# Mutations in a nanobody designed against a Bacillales Nudix hydrolase

The target was a Nudix hydrolase domain-containing protein from Bacillales. Its site spanned β-strands bearing aromatic, aliphatic and charged side chains, together with neighbouring loops and helices.

Target sequence: MSYHIRVRAGAIIIENGRILLTEYNDPRRGVVYDFPAGGVEPKETIMETVKREAKEEACVDVEVGPLAFVYEYEPQLNGEKFGPTHTLVMMFDCTLQNGTVARMPEKPDHNQTAVKWLPLEQLNDIQLYANIGKQIQDYAINKRNIDLIEEYKL

Starting nanobody (VHH): QVQLQESGGGLVQAGGSLRLSCAASGSVSSKLDYGWYRQAPGKEREQVAGITDNGFINYADSVKGRFTISRDNDTVYLQMNSLKPEDTAVYYCAAFEIPSSALFPPIAYWGQGTQVTVSS

Modelled complex:
């Protein structure tokens, strides 16, 4: 069976009531925000993906904590509006390591325009690539998370 | 940026066949997913067939067994057999690109559409 689920992983970084987001000028949506994230690459663990993407997109070194939540795009239930690939996005609660300051990378991804700390209460007033602002706000209050269990660390 | 050019639409009698083509150009990569979509007058655009960058294929129930999507490099095809009047619609090719840093959903590129009309 050739069915494949694409896995992406990202960092939720909340400090002092603010979340670290990447800003894009999307051709269809205008200004849209996301957290640092990207696809898991060959020979890379999911936690390594989170660290790499945080460094590449926001120039921060992070300590990766527990899994906060998972977003799923299942193509058939959604009329393939985002294409035919079944996708999971795993979002981890992360903290900044000492001495790192978020900034725009020297080689930003296409359409990335900024790296910003936004107040959590503003998440209802912005466009996120996935419309999960409510879920992020709830997570900031309840901190309901789970561990990622990695075989090689057992 | 990806540009998509559709061809092969037209008028055909019920029971007939057509083959649609979609040529992708510009900043085309092997990491693109493709799909065929259609929109009949007064209806919402609906998925017809999809093909992922690693070759997984899916079809809408209404066309399964009659339509075949295929890909040869930067060209995507839709072979439509046993056509019915209800297949009459504008058919669109779409490509989906996930930027390396963007979370989701992917950037979508759409063709201009090609009319398919199936007469009884």
């Amino acid at each position: 069976m050739s069915y494949h689920i694409r896995v992406r992983a990202g960092a939720i970084i909340i400090e002092n009531g603010r979340i670290l987001l990447t800003e894009y000028n999307d051709p269809r949506r205008g200004v849209v925000y996301d957290f640092p994230a990207g696809g898991v690459e060959p020979k890379e663990t999911i936690m390594e993906t989170v660290k790499r993407e945080a460094k590449e997109e926001a120039c921060v070194d992070v300590e990766v904590g527990p899994l906060a939540f998972v977003y799923e795009y299942e193509p058939q239930l959604n009329g393939e509006k985002f294409g035919p690939t079944h996708t999971l996005v795993m979002m981890f609660d992360c903290t900044l390591q000492n001495g790192t300051v978020a900034r725009m990378p020297e080689k930003p991804d296409h359409n990335q325009t900024a790296v910003k700390w936004l107040p959590l209460e503003q998440l209802n007033d912005i466009q996120l690539y996935a419309n999960i602002g409510k879920q992020i706000q709830d997570y900031a209050i309840n901190k309901r998370n789970i561990d990622l269990i990695e075989e090689y660390k057992l | 940026q990806v540009q998509l050019q559709e061809s092969g639409g037209g008028l055909v009698q019920a029971g007939g066949s057509l083959r649609l083509s979609c040529a992708a150009s510009g900043s085309v990569s092997s990491k693109l997913d493709y799909g065929w979509y259609r929109q009949a007058p007064g209806k919402e655009r609906e998925q017809v067939a999809g093909i992922t960058d690693n070759g997984f294929i899916n079809y809408a129930d209404s066309v399964k067994g009659r339509f075949t999507i295929s890909r040869d490099n930067d060209t995507v095809y839709l072979q439509m057999n046993s056509l019915k009047p209800e297949d009459t619609a504008v058919y669109y090719c779409a490509a989906f690109e996930i930027p390396s840093s963007a979370l989701f959903p992917p950037i979508a590129y759409w063709g201009q559409g090609t009319q398919v009309t199936v007469s009884s």

All structures and outcomes below were computed with a structural model and, though plausible, have not been checked by experiment. Numbering is sequential along each chain and follows no antibody scheme.

In the starting model, the binder's CDR3 lay across the target's strands, while CDR1, CDR2 and the framework together met the target's N-terminal region and its Q76–T85 stretch. Each candidate was made from, and compared with, the best design so far, called the parent. Mutations always refer to the binder.

## 1. T52Y and F96S

With T52Y and F96S, predicted affinity decreased sharply, and the parent was retained. Binder T52 had rested against target P84 and T85, and binder F96 against target F82 and G83. The candidate could not be placed reliably; crowding by tyrosine, loss of the phenyl ring, or both may have spoiled the fit to this loop.

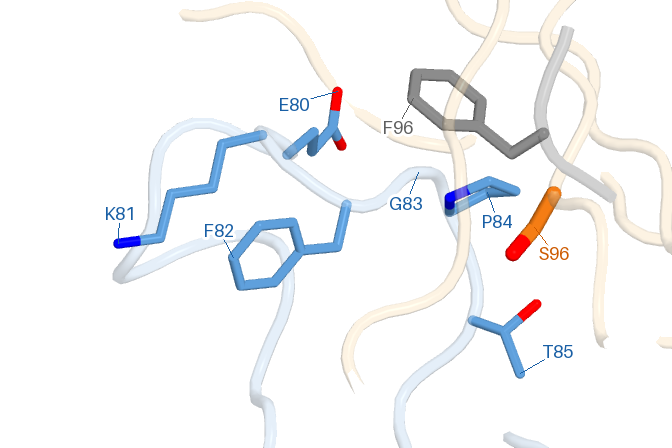
F96S beside target residues E80 to T85, with the old side chain in gray, the new one in orange and the target's residues in blue. These views use one predicted model apiece and draw its polar contacts as dashes; only those that persist from model to model count as bonds in the text.

## 2. N54G and F56S

N54G with F56S gave a far poorer predicted binder, which was dropped. Binder N54 had only grazed target S2 and H4, whereas binder F56 had covered target S2 and Y3. No dependable complex emerged. Losing the aromatic cover was a plausible cause, although glycine may also have loosened CDR2.

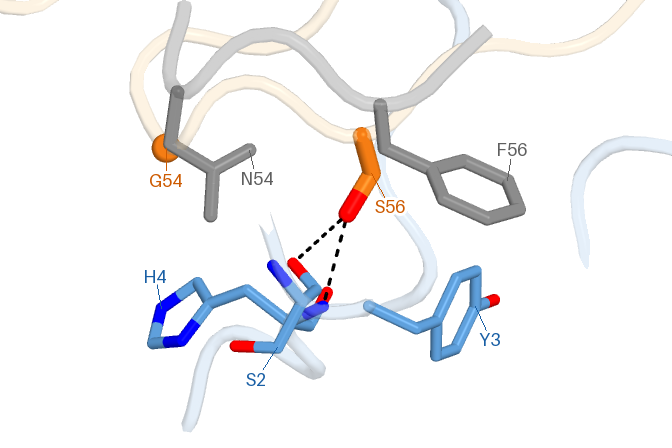
F56S and N54G with target S2, Y3 and H4.

## 3. N54T and A102G

The candidate carrying N54T and A102G was predicted to bind more tightly and became the parent. Position 54 stayed peripheral. Binder G102 kept the backbone hydrogen bond to target R8 and added one to the backbone of target A37, while binder S101 gained a backbone bond to target R8. Binder L103 exchanged packing against target D34 and A37 for Y71. Removing the methyl group may have let CDR3 settle closer, but neither mutation was tested alone.

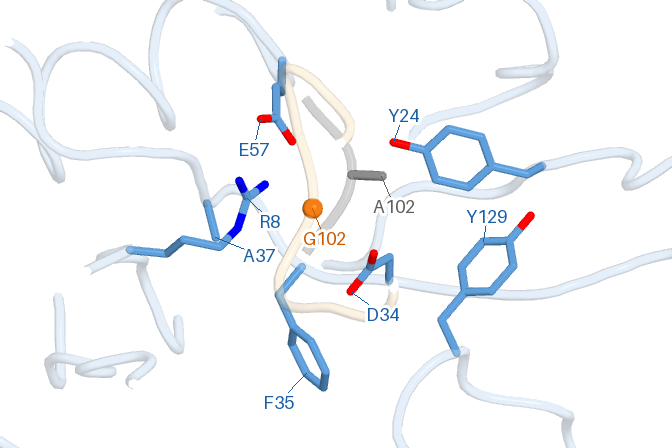
A102G among target residues including R8, D34, A37 and E57.

## 4. I51V and F56L

Computed binding went down with I51V and F56L, and neither was kept. Position 51 remained at the fringe of target P84. Binder L56 still met target Y3 but lost the contact with target S2, suggesting that leucine covered the N-terminus less well than a flat ring. An effect of I51V could not be excluded.

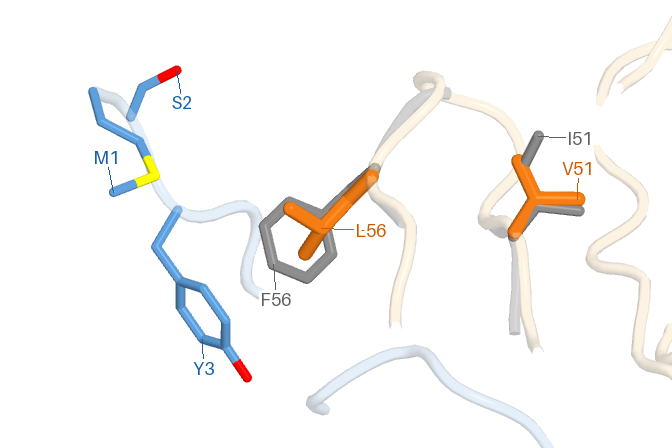
F56L and I51V with target M1, S2 and Y3.

## 5. I51F and P105R

I51F and P105R together increased predicted affinity, and both were carried forward. Binder F51, like isoleucine, hardly reached target P84. Binder P105 had leaned on target F82 and Y129; arginine instead lay along target Y24 and Y129 and formed a salt bridge with target D109. That charge pairing was the likelier explanation, though this candidate did not separate the mutations.

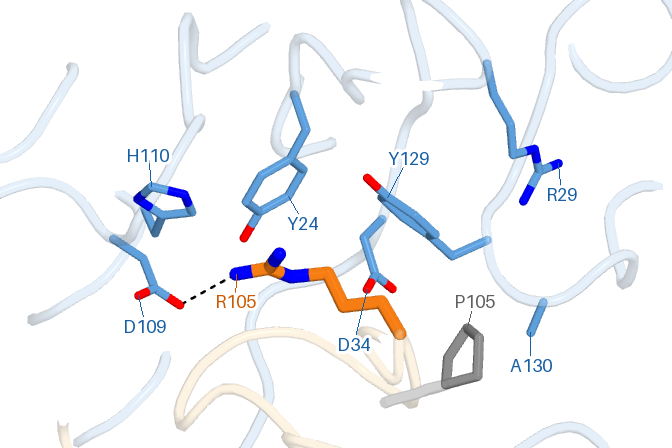
P105R among target residues including Y24, D109 and Y129.

## 6. F96Y and F104Y

The F96Y and F104Y candidate ranked lower and was set aside. Binder Y96 kept its contacts with target F82 and G83, reached target P84 and hydrogen-bonded to the backbone of target E80. Binder Y104 stayed among target Y71, Y73, F82 and T87. These contacts did not explain the decline, although burying a hydroxyl can cost more in lost hydration than it returns.

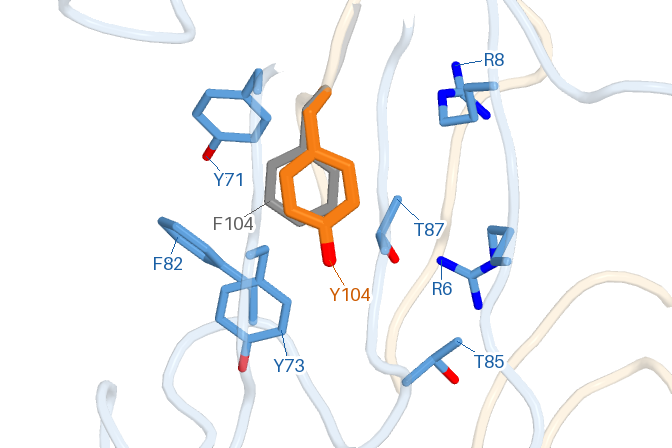
F104Y with target residues including Y71, Y73, F82 and T87.

## 7. G50A and F104V

With G50A and F104V, the nanobody was predicted to bind much more weakly, so the parent stood. Alanine pressed against target P84, which glycine had scarcely met, and binder T52 lost its contact there. Binder V104 kept target Y71 and F82 but traded Y73 and T87 for Y129 and A130. Valine may have underfilled the aromatic cluster, or the added methyl at position 50 may have displaced the target loop.

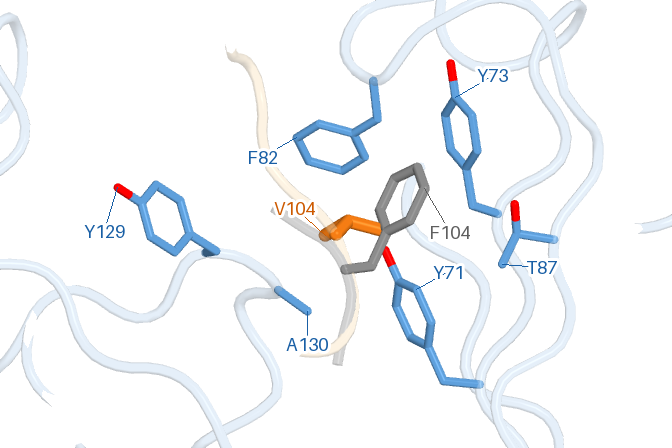
F104V with target Y71, Y73, F82, T87, Y129 and A130.

## 8. G55S and R105T

Computed binding fell steeply with G55S and R105T, and both were discarded. Position 55 had no consistent target partner before or after. Binder T105 hydrogen-bonded to target R29 and met target F82, but gave up the salt bridge to target D109 and packing against target Y24 and Y129. Binder F104 also lost target Y73 and F82. Either these losses or strain from replacing the CDR2 glycine could have been responsible.

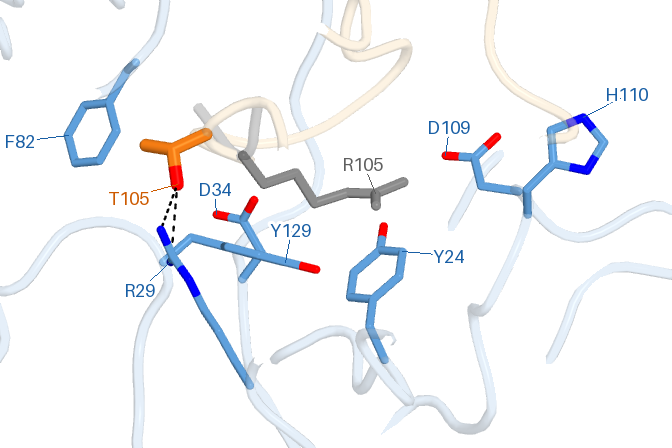
R105T with target residues including Y24, R29, F82 and D109.

## 9. R105G

R105G alone made a much poorer predicted binder and was not adopted. It removed the side chain that had engaged target Y24, Y129 and D109, and the binding geometry became uncertain. The earlier proline had also lacked a salt bridge yet supported a defined complex, so glycine's flexibility probably added to the damage.

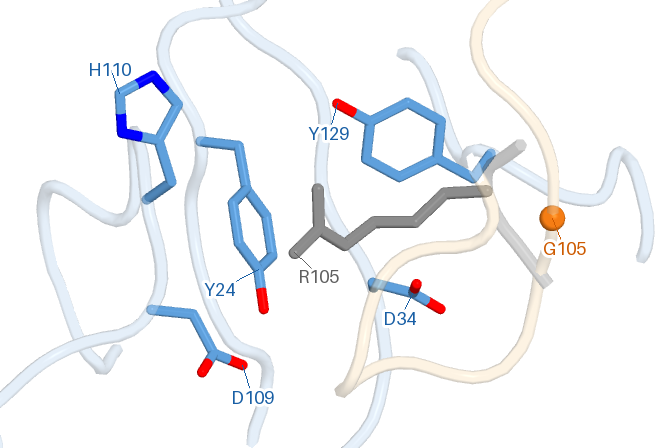
R105G with target Y24, D34, D109, H110 and Y129.

## 10. D33F and S100R

The combination of D33F and S100R ranked far lower, leaving the parent unchanged. Binder D33 had touched target P84 and hydrogen-bonded to target T85, while binder S100 had sat loosely near target R8, A37–G39, E53 and D109. The new complex was unresolved. Phenylalanine could not supply that side-chain hydrogen bond, and arginine may have been too large for the serine's space.

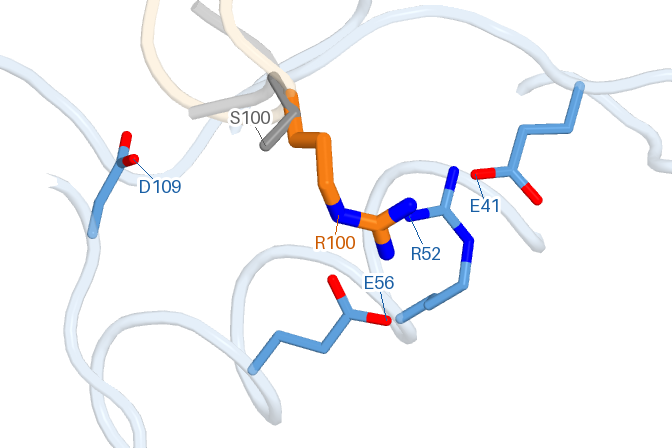
S100R with target E41, R52, E56 and D109.

## 11. R105P

Predicted affinity decreased with the reversion R105P, so arginine stayed. Proline regained target F82 and kept target Y129, but lost target Y24 and the salt bridge to target D109. Restored contacts from binder I98 to target R6 and binder S100 to target D109 apparently did not compensate. This isolated a benefit of arginine in this parent.

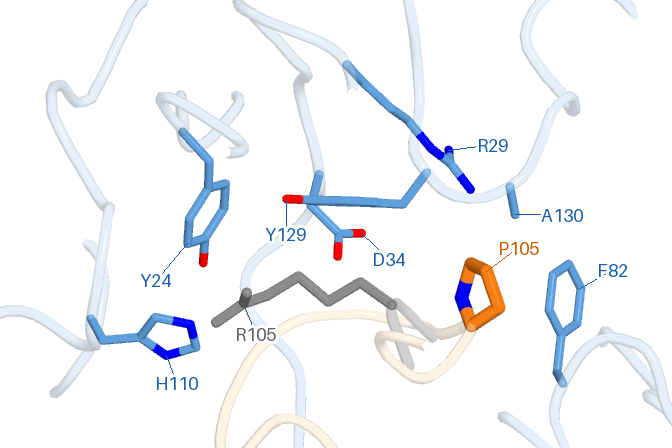
R105P with target residues including Y24, R29, F82 and Y129.

## 12. G55L

The G55L candidate was predicted to bind far more weakly and was rejected. Binder G55 had made no lasting target contact, yet the mutant had no trustworthy placement, so contacts offered no explanation. Glycine permits backbone angles that other residues resist, and the CDR2 turn may have needed them. That reading also fitted the earlier candidate containing G55S.

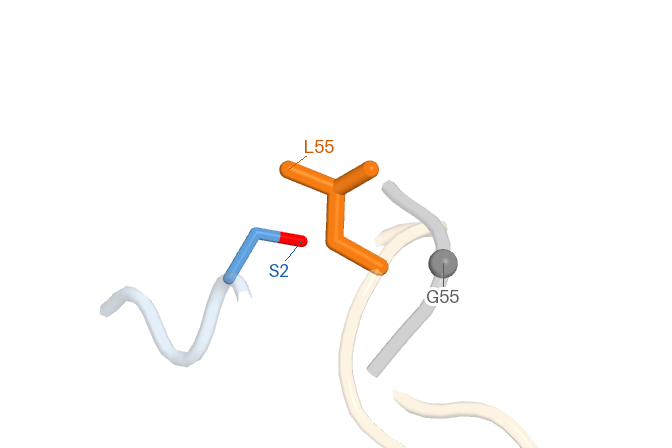
G55L near target S2, with the variant superimposed on the parent's pose.

## 13. D33G and D53L

D33G with D53L sent computed binding down sharply, and the parent was kept. The mutations removed the side chain of binder D33, which had engaged target P84 and T85, and the carboxylate of binder D53, which had paired with target R6. No convincing arrangement was found. Either loss could have released a polar anchor.

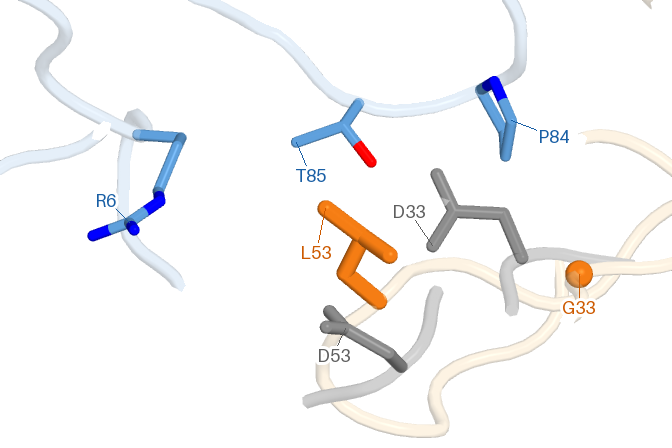
D33G and D53L with target R6, P84 and T85.

## 14. P99R

P99R produced a better predicted binder, which became the parent. Binder R99 preserved the backbone hydrogen bond to target R8, added a salt bridge to target D109 and lay against target H110. Binder R105 also gained contact with target D34. A long cationic side chain appeared to suit this acidic patch without disturbing the backbone's hold.

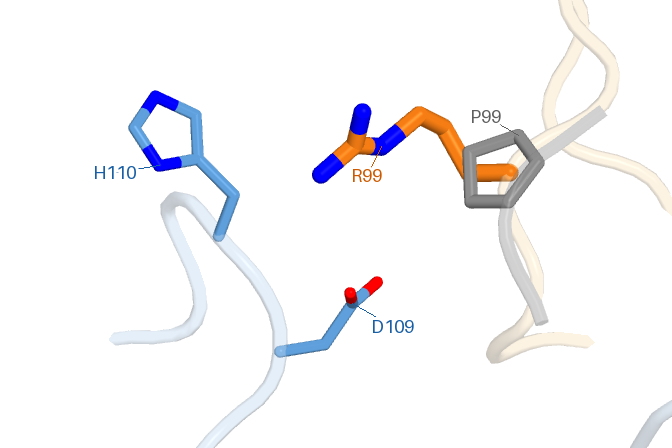
P99R with target D109 and H110.

## 15. R105P

In the parent containing R99, R105P increased predicted affinity and was carried forward. Position 105 gave up target Y24, D34 and D109, kept target Y129 and recovered target F82. Binder R99 moved its salt bridge from target D109 to D34 and settled against target Y129, while binder I98 regained target R6.

The same mutation had ranked lower in candidate 11, and the parents differed only at position 99. The arginines may have competed for one acidic patch; once R99 supplied the charge, proline's rigidity and packing were perhaps worth more.

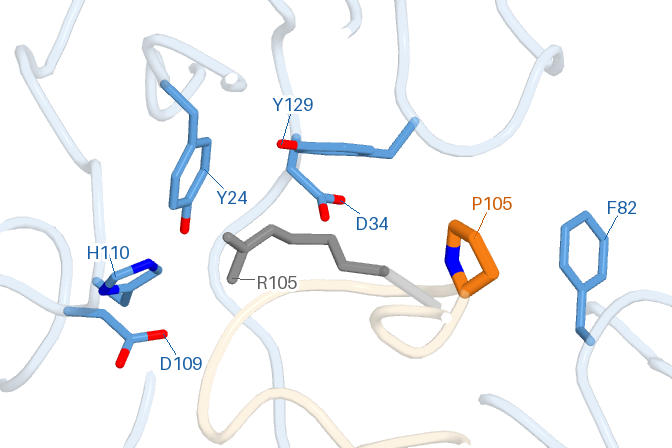
R105P with target Y24, D34, F82, D109, H110 and Y129.

## 16. L103N

L103N caused a large decrease in predicted affinity and was dropped. Leucine had nestled among target F35, F69, Y71, V89 and M91, with its backbone hydrogen-bonded to target R8 and D34. Asparagine lost all of these and met target Y129 instead, and the salt bridge from binder R99 to target D34 disappeared. A polar amide probably could not anchor CDR3 in this hydrophobic pocket.

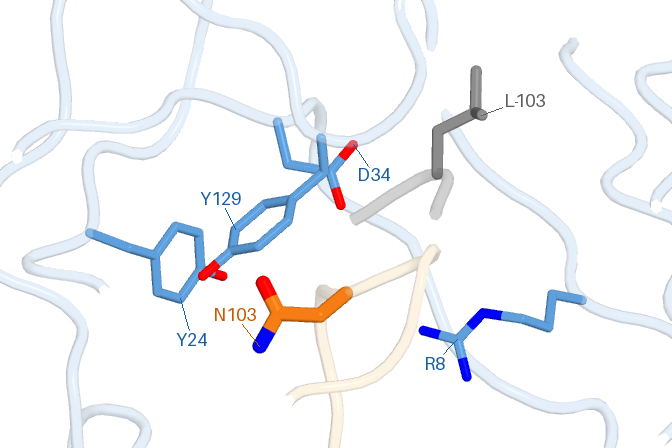
L103N with target R8, Y24, D34 and Y129, the parent binder being superimposed on the new pose.

## 17. L103F

With L103F, computed binding was essentially unchanged, and leucine was retained. Phenylalanine preserved the backbone bonds and pocket contacts and also reached target A130 and I132. The pocket seemed to accept a larger hydrophobic group, but the extra contact brought no evident advantage.

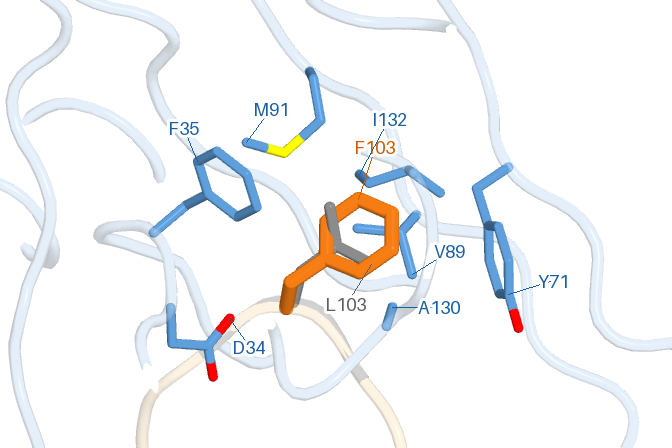
L103F with target residues including F35, Y71, V89, M91, A130 and I132.

## 18. D33L

The D33L candidate ranked far lower and was not kept. Leucine lost the aspartate's contact with target P84 and its hydrogen bond to target T85, which it now merely brushed. Binder T52 also lost target P84, and binder F56 lost target Y3. This single mutation suggested that the small polar aspartate helped to seat CDR2 as well as CDR1.

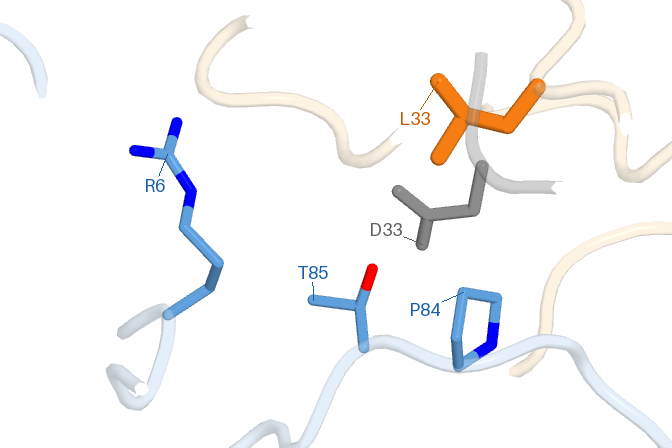
D33L with target R6, P84 and T85.

## The resulting design and what the predictions favor

Candidate 15 was the best design overall. It carried I51F, N54T, P99R and A102G, had a confidently modelled interface and was predicted to bind far more tightly than the starting nanobody.

Final sequence: QVQLQESGGGLVQAGGSLRLSCAASGSVSSKLDYGWYRQAPGKEREQVAGFTDTGFINYADSVKGRFTISRDNDTVYLQMNSLKPEDTAVYYCAAFEIRSSGLFPPIAYWGQGTQVTVSS

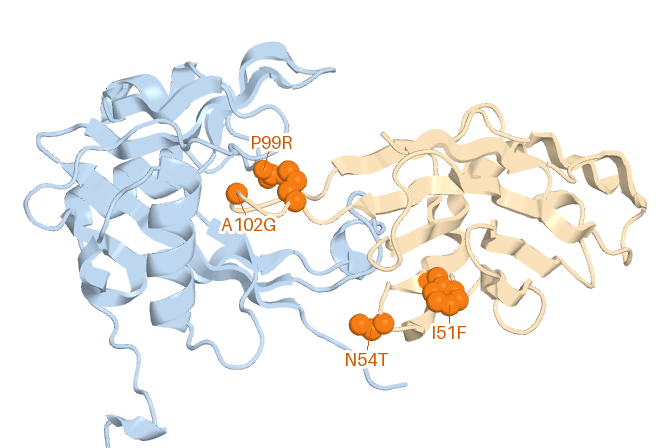
The whole final complex, with the target in pale blue, the binder in pale orange and side chains that differ from the start as orange spheres.

The predictions favored a CDR3 with hydrophobic anchors: leucine or phenylalanine at 103 for the pocket lined by target F35, F69, Y71, V89 and M91, and phenylalanine at 104 among target Y71, Y73 and F82. Beside them, small residues at binder positions 100–102 allowed hydrogen bonds to target R8, Y24, A37 and D109. One arginine near target D34 and D109 served better than none or two, and the best arrangement tried was binder R99 with P105.

Elsewhere, the favored design kept binder D33 against target T85 and binder D53 against target R6, with aromatic rings at 56 and 96 covering target Y3 and F82, respectively. Binder Y37, Q47 and N58 hydrogen-bonded to target E80 but were never varied. The evidence for positions 53, 56, 96, 100 and 104 came from paired mutations, and the separate contributions of I51F, N54T and A102G remained unknown.

The predictions argued most directly against a polar residue at 103, a hydrophobic replacement for binder D33, glycine at 105 and a bulky replacement for binder G55, even though that glycine had no regular contact with the target.